Binder design review: a CUB domain of human cubilin

Target sequence: CGESLSGINGSFSYRSPDVGYVHDVNCFWVIKTEMGKVLRITFTFFRLESMDNCPHEFLQVYDGDSSSAFQLGRFCGSSLPHELLSSDNALYFHLYSEHLRNGRGFTVRWETQ

Starting minibinder: KRKKKKISVKELIEIRLILSKKLLNGEISPSEAYEIIKSILHEYDIKNPEAEKIINEFLDFIEEIYELLKKLQ

Structure prediction before any mutation:
């Protein structure tokens, strides 16, 4: 699950299954835009498990094109994460869940600056 | 076949009752309750829809308690 995305602007989303649950979810997305430009992302939907430090379910965002890049944040819960800005032309997303219930997911929109 | 034990709906309901009481009286935290449920999911086959519903409802309950406790801080 996950995908590689490119372009000046766009959107992607993830939604958990309608019924039941899924174990051990690890999904990855990368967004790349033009070299020399930066990405601005916003969330229009976000619902993951609410727990301190997001130990069991999170969306982790990295400032680069891999998990080796600087971690911009780890997000969970029912509040929209704040707007994120890359330092270069890529952002990397890791969705992790030990037990993904229904009604979970998020929607990301991106713009190039 | 390989390796998860079976657990009855009755046993899950009993576990939920015990953990609910401990959670409400402060004997365990939401995080501790969650870890116990994760251990059950790792060790037991929860493919029965009724059992799945019990587990998911209890996880939702744990989140509600967590949210309430956060508000009291």
């Amino acid at each position: 699950c996950g995908e590689s995305l490119s372009g000046i602007n766009g959107s992607f989303s993830y939604r958990s299954p309608d019924v039941g649950y899924v174990h051990d979810v690890n999904c990855f997305w990368v967004i790349k835009t033009e070299m020399g430009k930066v990405l601005r992302i916003t969330f229009t939907f976000f619902r993951l498990e609410s727990m301190d430090n997001c130990p069991h379910e999170f969306l982790q965002v990295y400032d680069g094109d891999s998990s080796s890049a600087f971690q911009l944040g780890r997000f969970c819960g029912s509040s929209l994460p704040h707007e994120l800005l890359s330092s270069d032309n890529a952002l990397y997303f890791h969705l992790y869940s030990e037990h993904l219930r229904n009604g979970r997911g998020f929607t990301v929109r991106w713009e190039t600056q | 076949k390989r390796k998860k034990k079976k657990i009855s709906v009755k046993e899950l309901i009993e576990i939920r009752l015990i953990l609910s009481k401990k959670l409400l009286n402060g004997e365990i935290s939401p995080s501790e309750a969650y870890e116990i449920i994760k251990s059950i999911l790792h060790e037991y086959d929860i493919k029965n829809p009724e059992a799945e519903k019990i587990i998911n409802e209890f996880l939702d309950f744990i989140e509600e308690i967590y949210e309430l406790l956060k508000k009291l801080q």

Nothing was measured in a laboratory: every structure and every effect on binding was computed.

1. My read on binder substitution K38->H was a large predicted gain in affinity. The starting design had no reliable bound position, whereas H38, on helix 2, rested against target H56 and hydrogen-bonded to target E98. A compact ring able to both pack and hydrogen-bond may have suited these target loops better than a flexible lysine. This variant became the parent sequence.

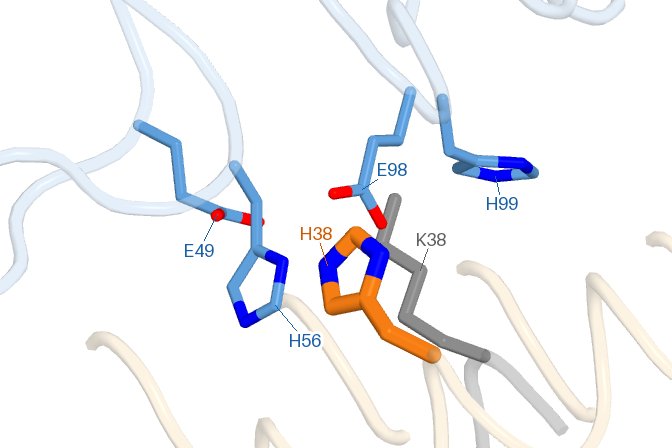
K38->H is shown with target E49, H56, E98 and H99, with the old side chain gray, the new one orange and the target residues blue. Each close-up shows one of several predicted models, with close polar atoms joined by dashes; only those that persist from model to model count as bonds in the text.

2. Given H38->K + N56->F + E63->D, the variant was expected to bind far worse than the parent sequence, and was dropped. In the parent, binder H38 had met target H56 and E98, while on helix 3, N56 had hydrogen-bonded to target H99 and E63 had paired with target R47, R101 and R104. The variant could no longer be placed reliably. Restoring the starting lysine was the likeliest cause.

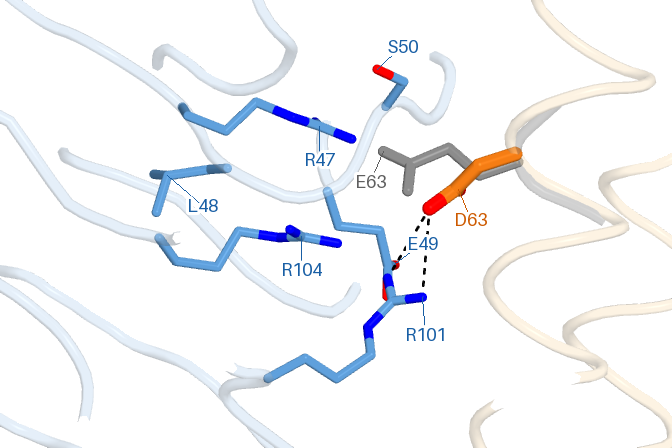
E63->D is shown with target R47, S50, R101 and R104.

3. The N56->F + L59->M + E63->D variant showed much better predicted binding and became the parent sequence. Binder F56 traded the hydrogen bond to target H99 for packing against G20, Y21, R101 and N102, plausible company for an aromatic ring. Nearby on helix 3, M59 kept leucine's contact with target R101 but not H99. The shorter D63 retained salt bridges to target R47 and R104. No substitution could be credited alone, but the result strengthened the case against K38 in variant 2.

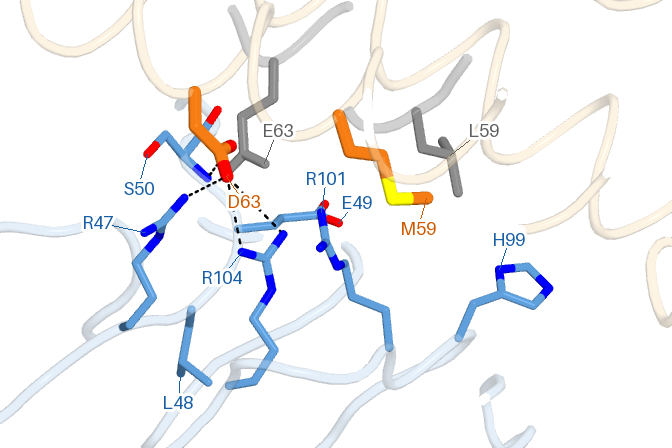
E63->D and L59->M are shown with target R47, S50, H99, R101 and R104.

4. With S31->D + Y34->M, both on helix 2, binding was predicted to be better, and this became the parent sequence. Binder D31 kept serine's hydrogen bond to the backbone of target D52, although it brought like charges together. M34 still lay against target E49 and M51 but lacked tyrosine's bond to R104. Binder D60 and D63 gained salt bridges to target R104 and R101, respectively, so removing the tyrosine may have given these acids better access.

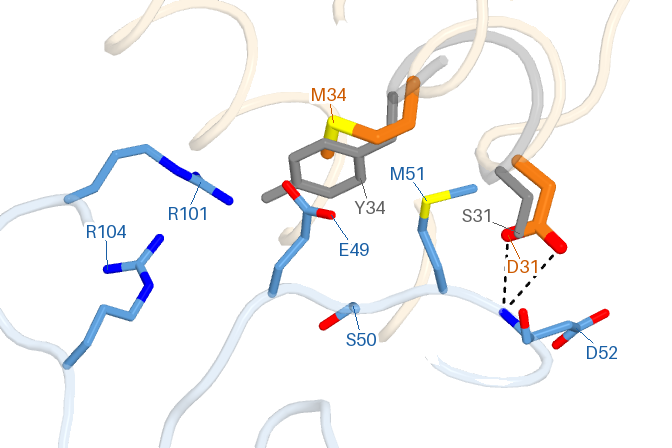
S31->D and Y34->M are shown with target E49, M51, D52 and R104.

5. I read L41->M as making no real difference to predicted affinity, and the parent sequence stood. Either side chain at this helix 2 position leaned on target H99, so methionine's extra reach apparently added nothing.

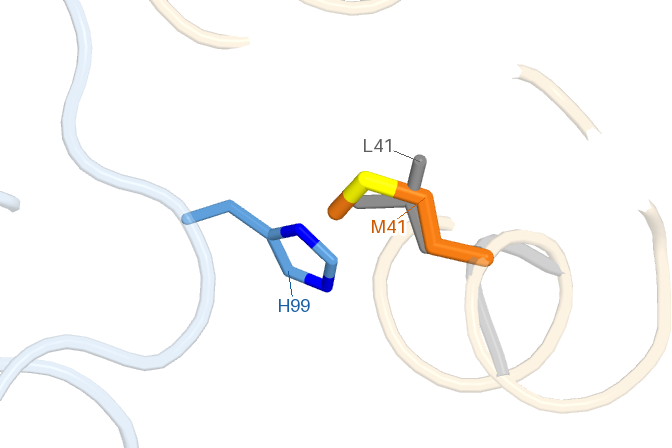
L41->M is shown with target H99.

6. Given E52->L, the variant was expected to bind about as well as the parent sequence, and was not kept. Binder E52, on helix 3, had touched target Y21, while leucine found no lasting partner. That contact therefore seemed dispensable.

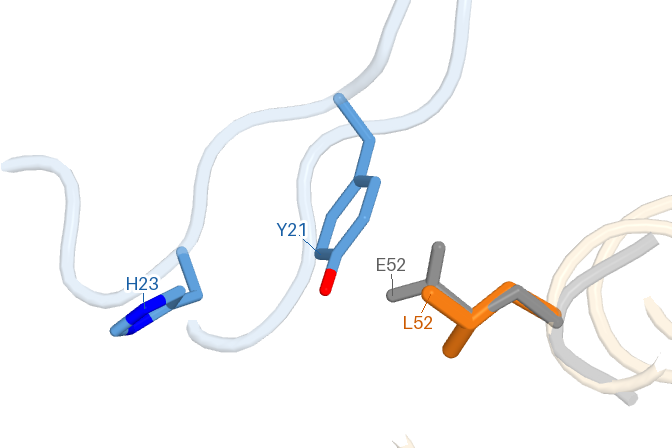
E52->L is shown with target Y21 and H23.

7. The D31->V + Y66->E variant showed much poorer modelled binding and was discarded. Binder V31 still touched target M51 but lost the hydrogen bond to the D52 backbone. On helix 3, Y66 had covered target S50 and M51 and bonded to D52; glutamate gave up these contacts and put a negative charge beside that aspartate. Either change could have done the damage.

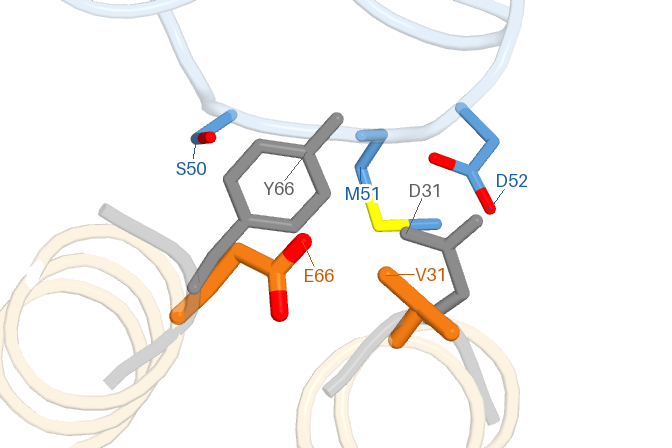
D31->V and Y66->E are shown with target S50, M51 and D52.

8. With D31->N, predicted binding was comparable, and D31 stayed. Asparagine preserved the packing on target M51 and D52 and the backbone hydrogen bond, while replacing the like-charge pairing with a further bond to D52. Since this brought no benefit, the repulsion had probably cost little.

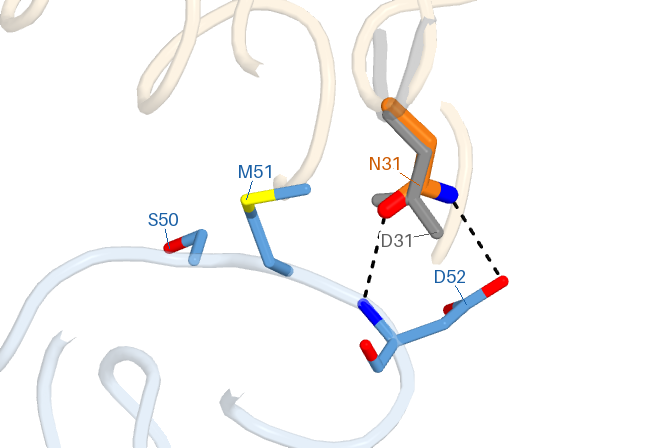
D31->N is shown with target S50, M51 and D52.

9. My read on E52->L + Y66->W was no real change in predicted affinity, and neither was carried forward. This time binder L52 kept contact with target Y21. W66 reproduced tyrosine's packing on target S50 and M51 and its hydrogen bond to D52, suggesting room for a larger ring but no reward for one.

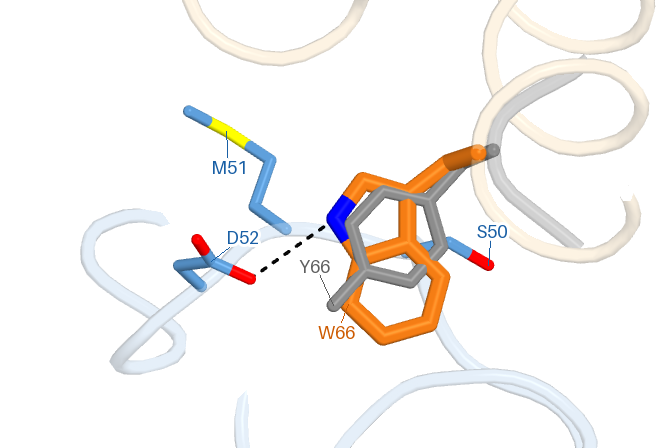
Y66->W is shown with target S50, M51 and D52.

10. Given M34->F + F56->G + K70->R, binding was expected to fall short of the parent sequence, which was retained. Binder F34 met target E49 and M51 as methionine had. G56 lost the ring's packing on target Y21, H99 and R101, and R70, on helix 3, only grazed target S79, to which lysine had hydrogen-bonded. Binder D63 also lost its salt bridge to target R101. Glycine, which tends to destabilize helices, was a reasonable suspect but was not tested alone.

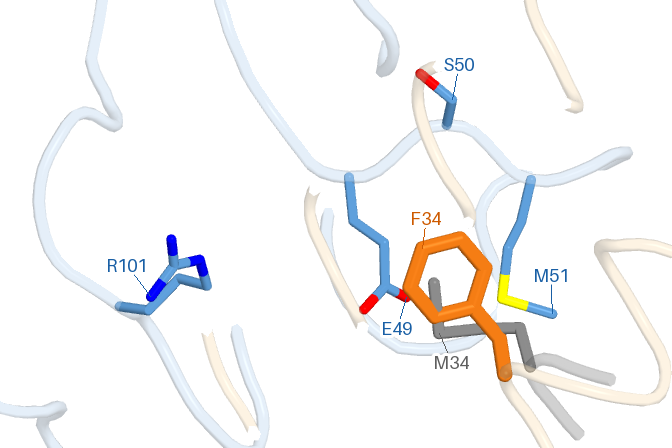
M34->F is shown with target E49, S50, M51 and R101.

11. The K10->E + D31->S variant showed essentially unchanged computed binding and was set aside. Binder position 10, on helix 1, had no persistent target contact with either residue. S31 hydrogen-bonded to both the backbone and side chain of target D52. That serine could return without cost hinted that Y34->M had driven the gain in variant 4.

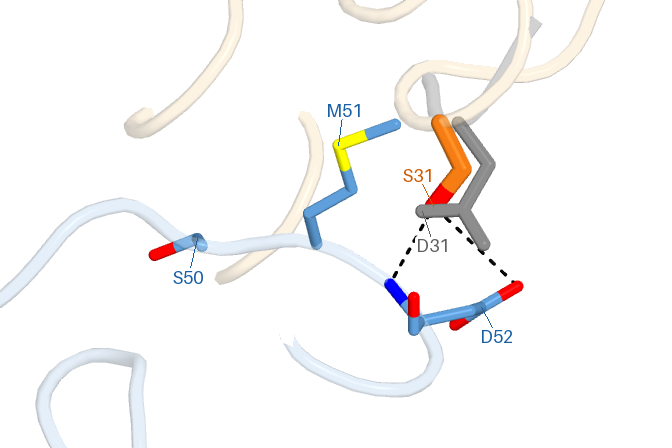
D31->S is shown with target S50, M51 and D52.

12. With L41->T + F56->M + Y66->F, binding was predicted to be comparable, leaving the parent sequence in place. Binder T41 added a hydrogen bond to target H99, and M56 covered target Y21, H99 and R101 as phenylalanine had. F66 kept its packing but lost the bond to target D52. The tyrosine hydroxyl looked optional, although new bonds from binder H38 and H42 to target E98 could have masked a loss.

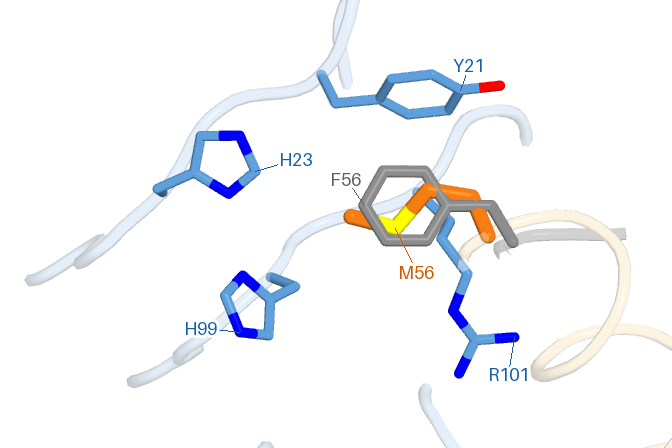
F56->M is shown with target Y21, H23, H99 and R101.

13. I read D31->N + H42->K + D63->E as a loss in predicted affinity, and it was not adopted. Binder N31, harmless alone, kept its bond to the target D52 backbone. K42, on helix 2, formed a salt bridge to target E98 where histidine had no stable partner, and E63 reached target R47 as well as R101 and R104. These added pairings did not explain the decline. It may have reflected a shifted fit, since binder M59 and E67 lost hydrogen bonds to target R101 and S78, respectively.

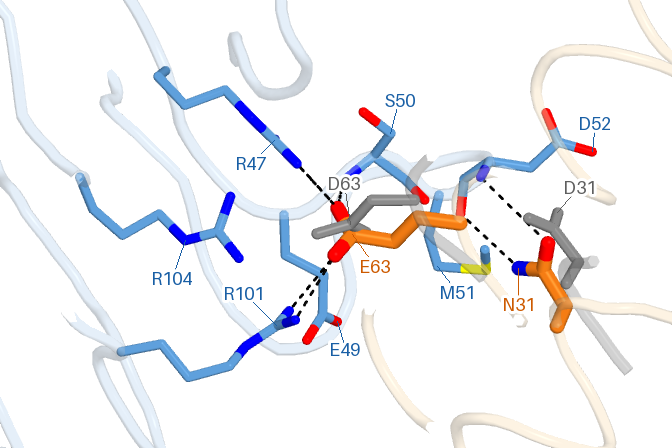
D63->E and D31->N are shown with target R47, S50, D52, R101 and R104.

14. Given K53->L + F56->A, the variant was expected to roughly equal the parent sequence in binding, and did not replace it. Binder K53, on helix 3, had only brushed target Y21, and leucine made no lasting contact. A56 touched target R101 but no longer Y21 or H99. A large side chain thus seemed unnecessary here, and alanine's preference for helices fitted the earlier suspicion of glycine.

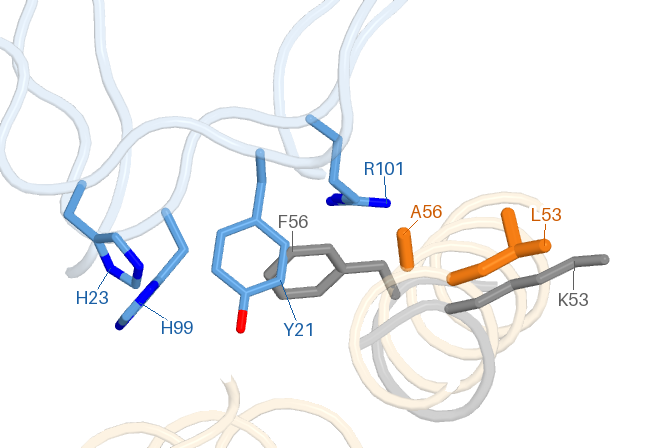
F56->A and K53->L are shown with target Y21, H23, H99 and R101.

15. The D31->E + M59->R variant showed far poorer predicted binding and was rejected. Binder E31 remained near the negative charge of target D52 but lost the bond to its backbone. R59 gave up methionine's contacts with target R101, reaching E57 and the H99 backbone while approaching the positive R104. Repulsion and lost contacts at either site may have outweighed the new bonds.

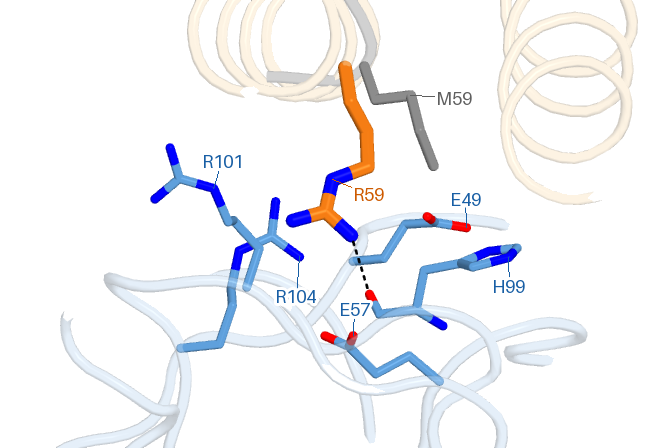
M59->R is shown with target E57, H99, R101 and R104.

16. With D31->Y, binding was predicted to be poorer, so aspartate remained. Tyrosine lay against target M51 but lost all contact with D52, and binder E35 came away from target H56. This single substitution supported the inference that position 31 needed the bond to the target D52 backbone, which aspartate, asparagine and serine made and valine, glutamate and tyrosine did not.

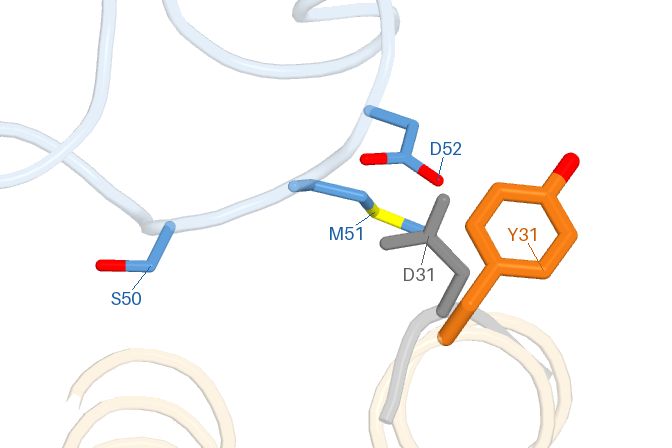
D31->Y is shown with target S50, M51 and D52.

The best design was variant 4, carrying S31->D + Y34->M + K38->H + N56->F + L59->M + E63->D. It had a confidently modelled interface and was predicted to bind far better than the start.

Final sequence: KRKKKKISVKELIEIRLILSKKLLNGEISPDEAMEIIHSILHEYDIKNPEAEKIIFEFMDFIDEIYELLKKLQ

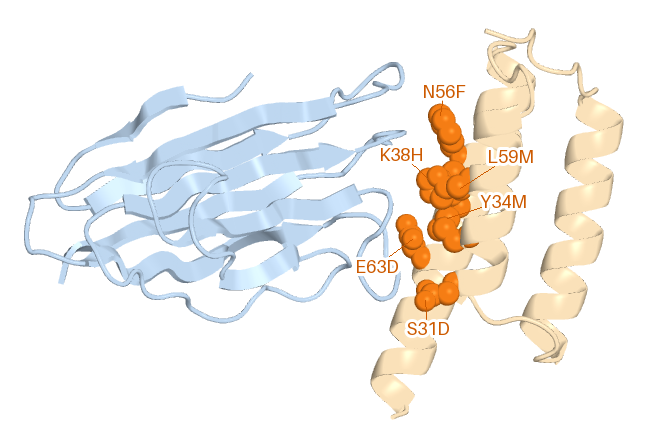
The final complex is shown with the target pale blue, the binder pale orange and the side chains that differ from the start as orange spheres.

The predictions favored a binder that laid helices 2 and 3 across the target's loops. On helix 2, the clearest preference was histidine over lysine at 38, against target E49 and H56. Position 31 did best with a short polar residue bonding to the target D52 backbone, and methionine at 34 appeared to suit target E49 and M51. On helix 3, the favored arrangement placed M59 against target R101, aspartates at 60 and 63 opposite target R101 and R104, and an aromatic ring at 66 over target S50 and M51. Binder E67 and K70 added hydrogen bonds around target S78 and S79, though neither was tested alone. Binder positions 41, 52 and 53 tolerated the changes tried, and 56 accepted phenylalanine, methionine or alanine.

The predictions disfavored tyrosine at binder position 31. On the weaker evidence of combined substitutions, they also argued against valine or glutamate at 31, glycine at 56, arginine at 59 and glutamate at 66. Extra salt bridges did not reliably improve predicted binding when existing contacts were lost along the way.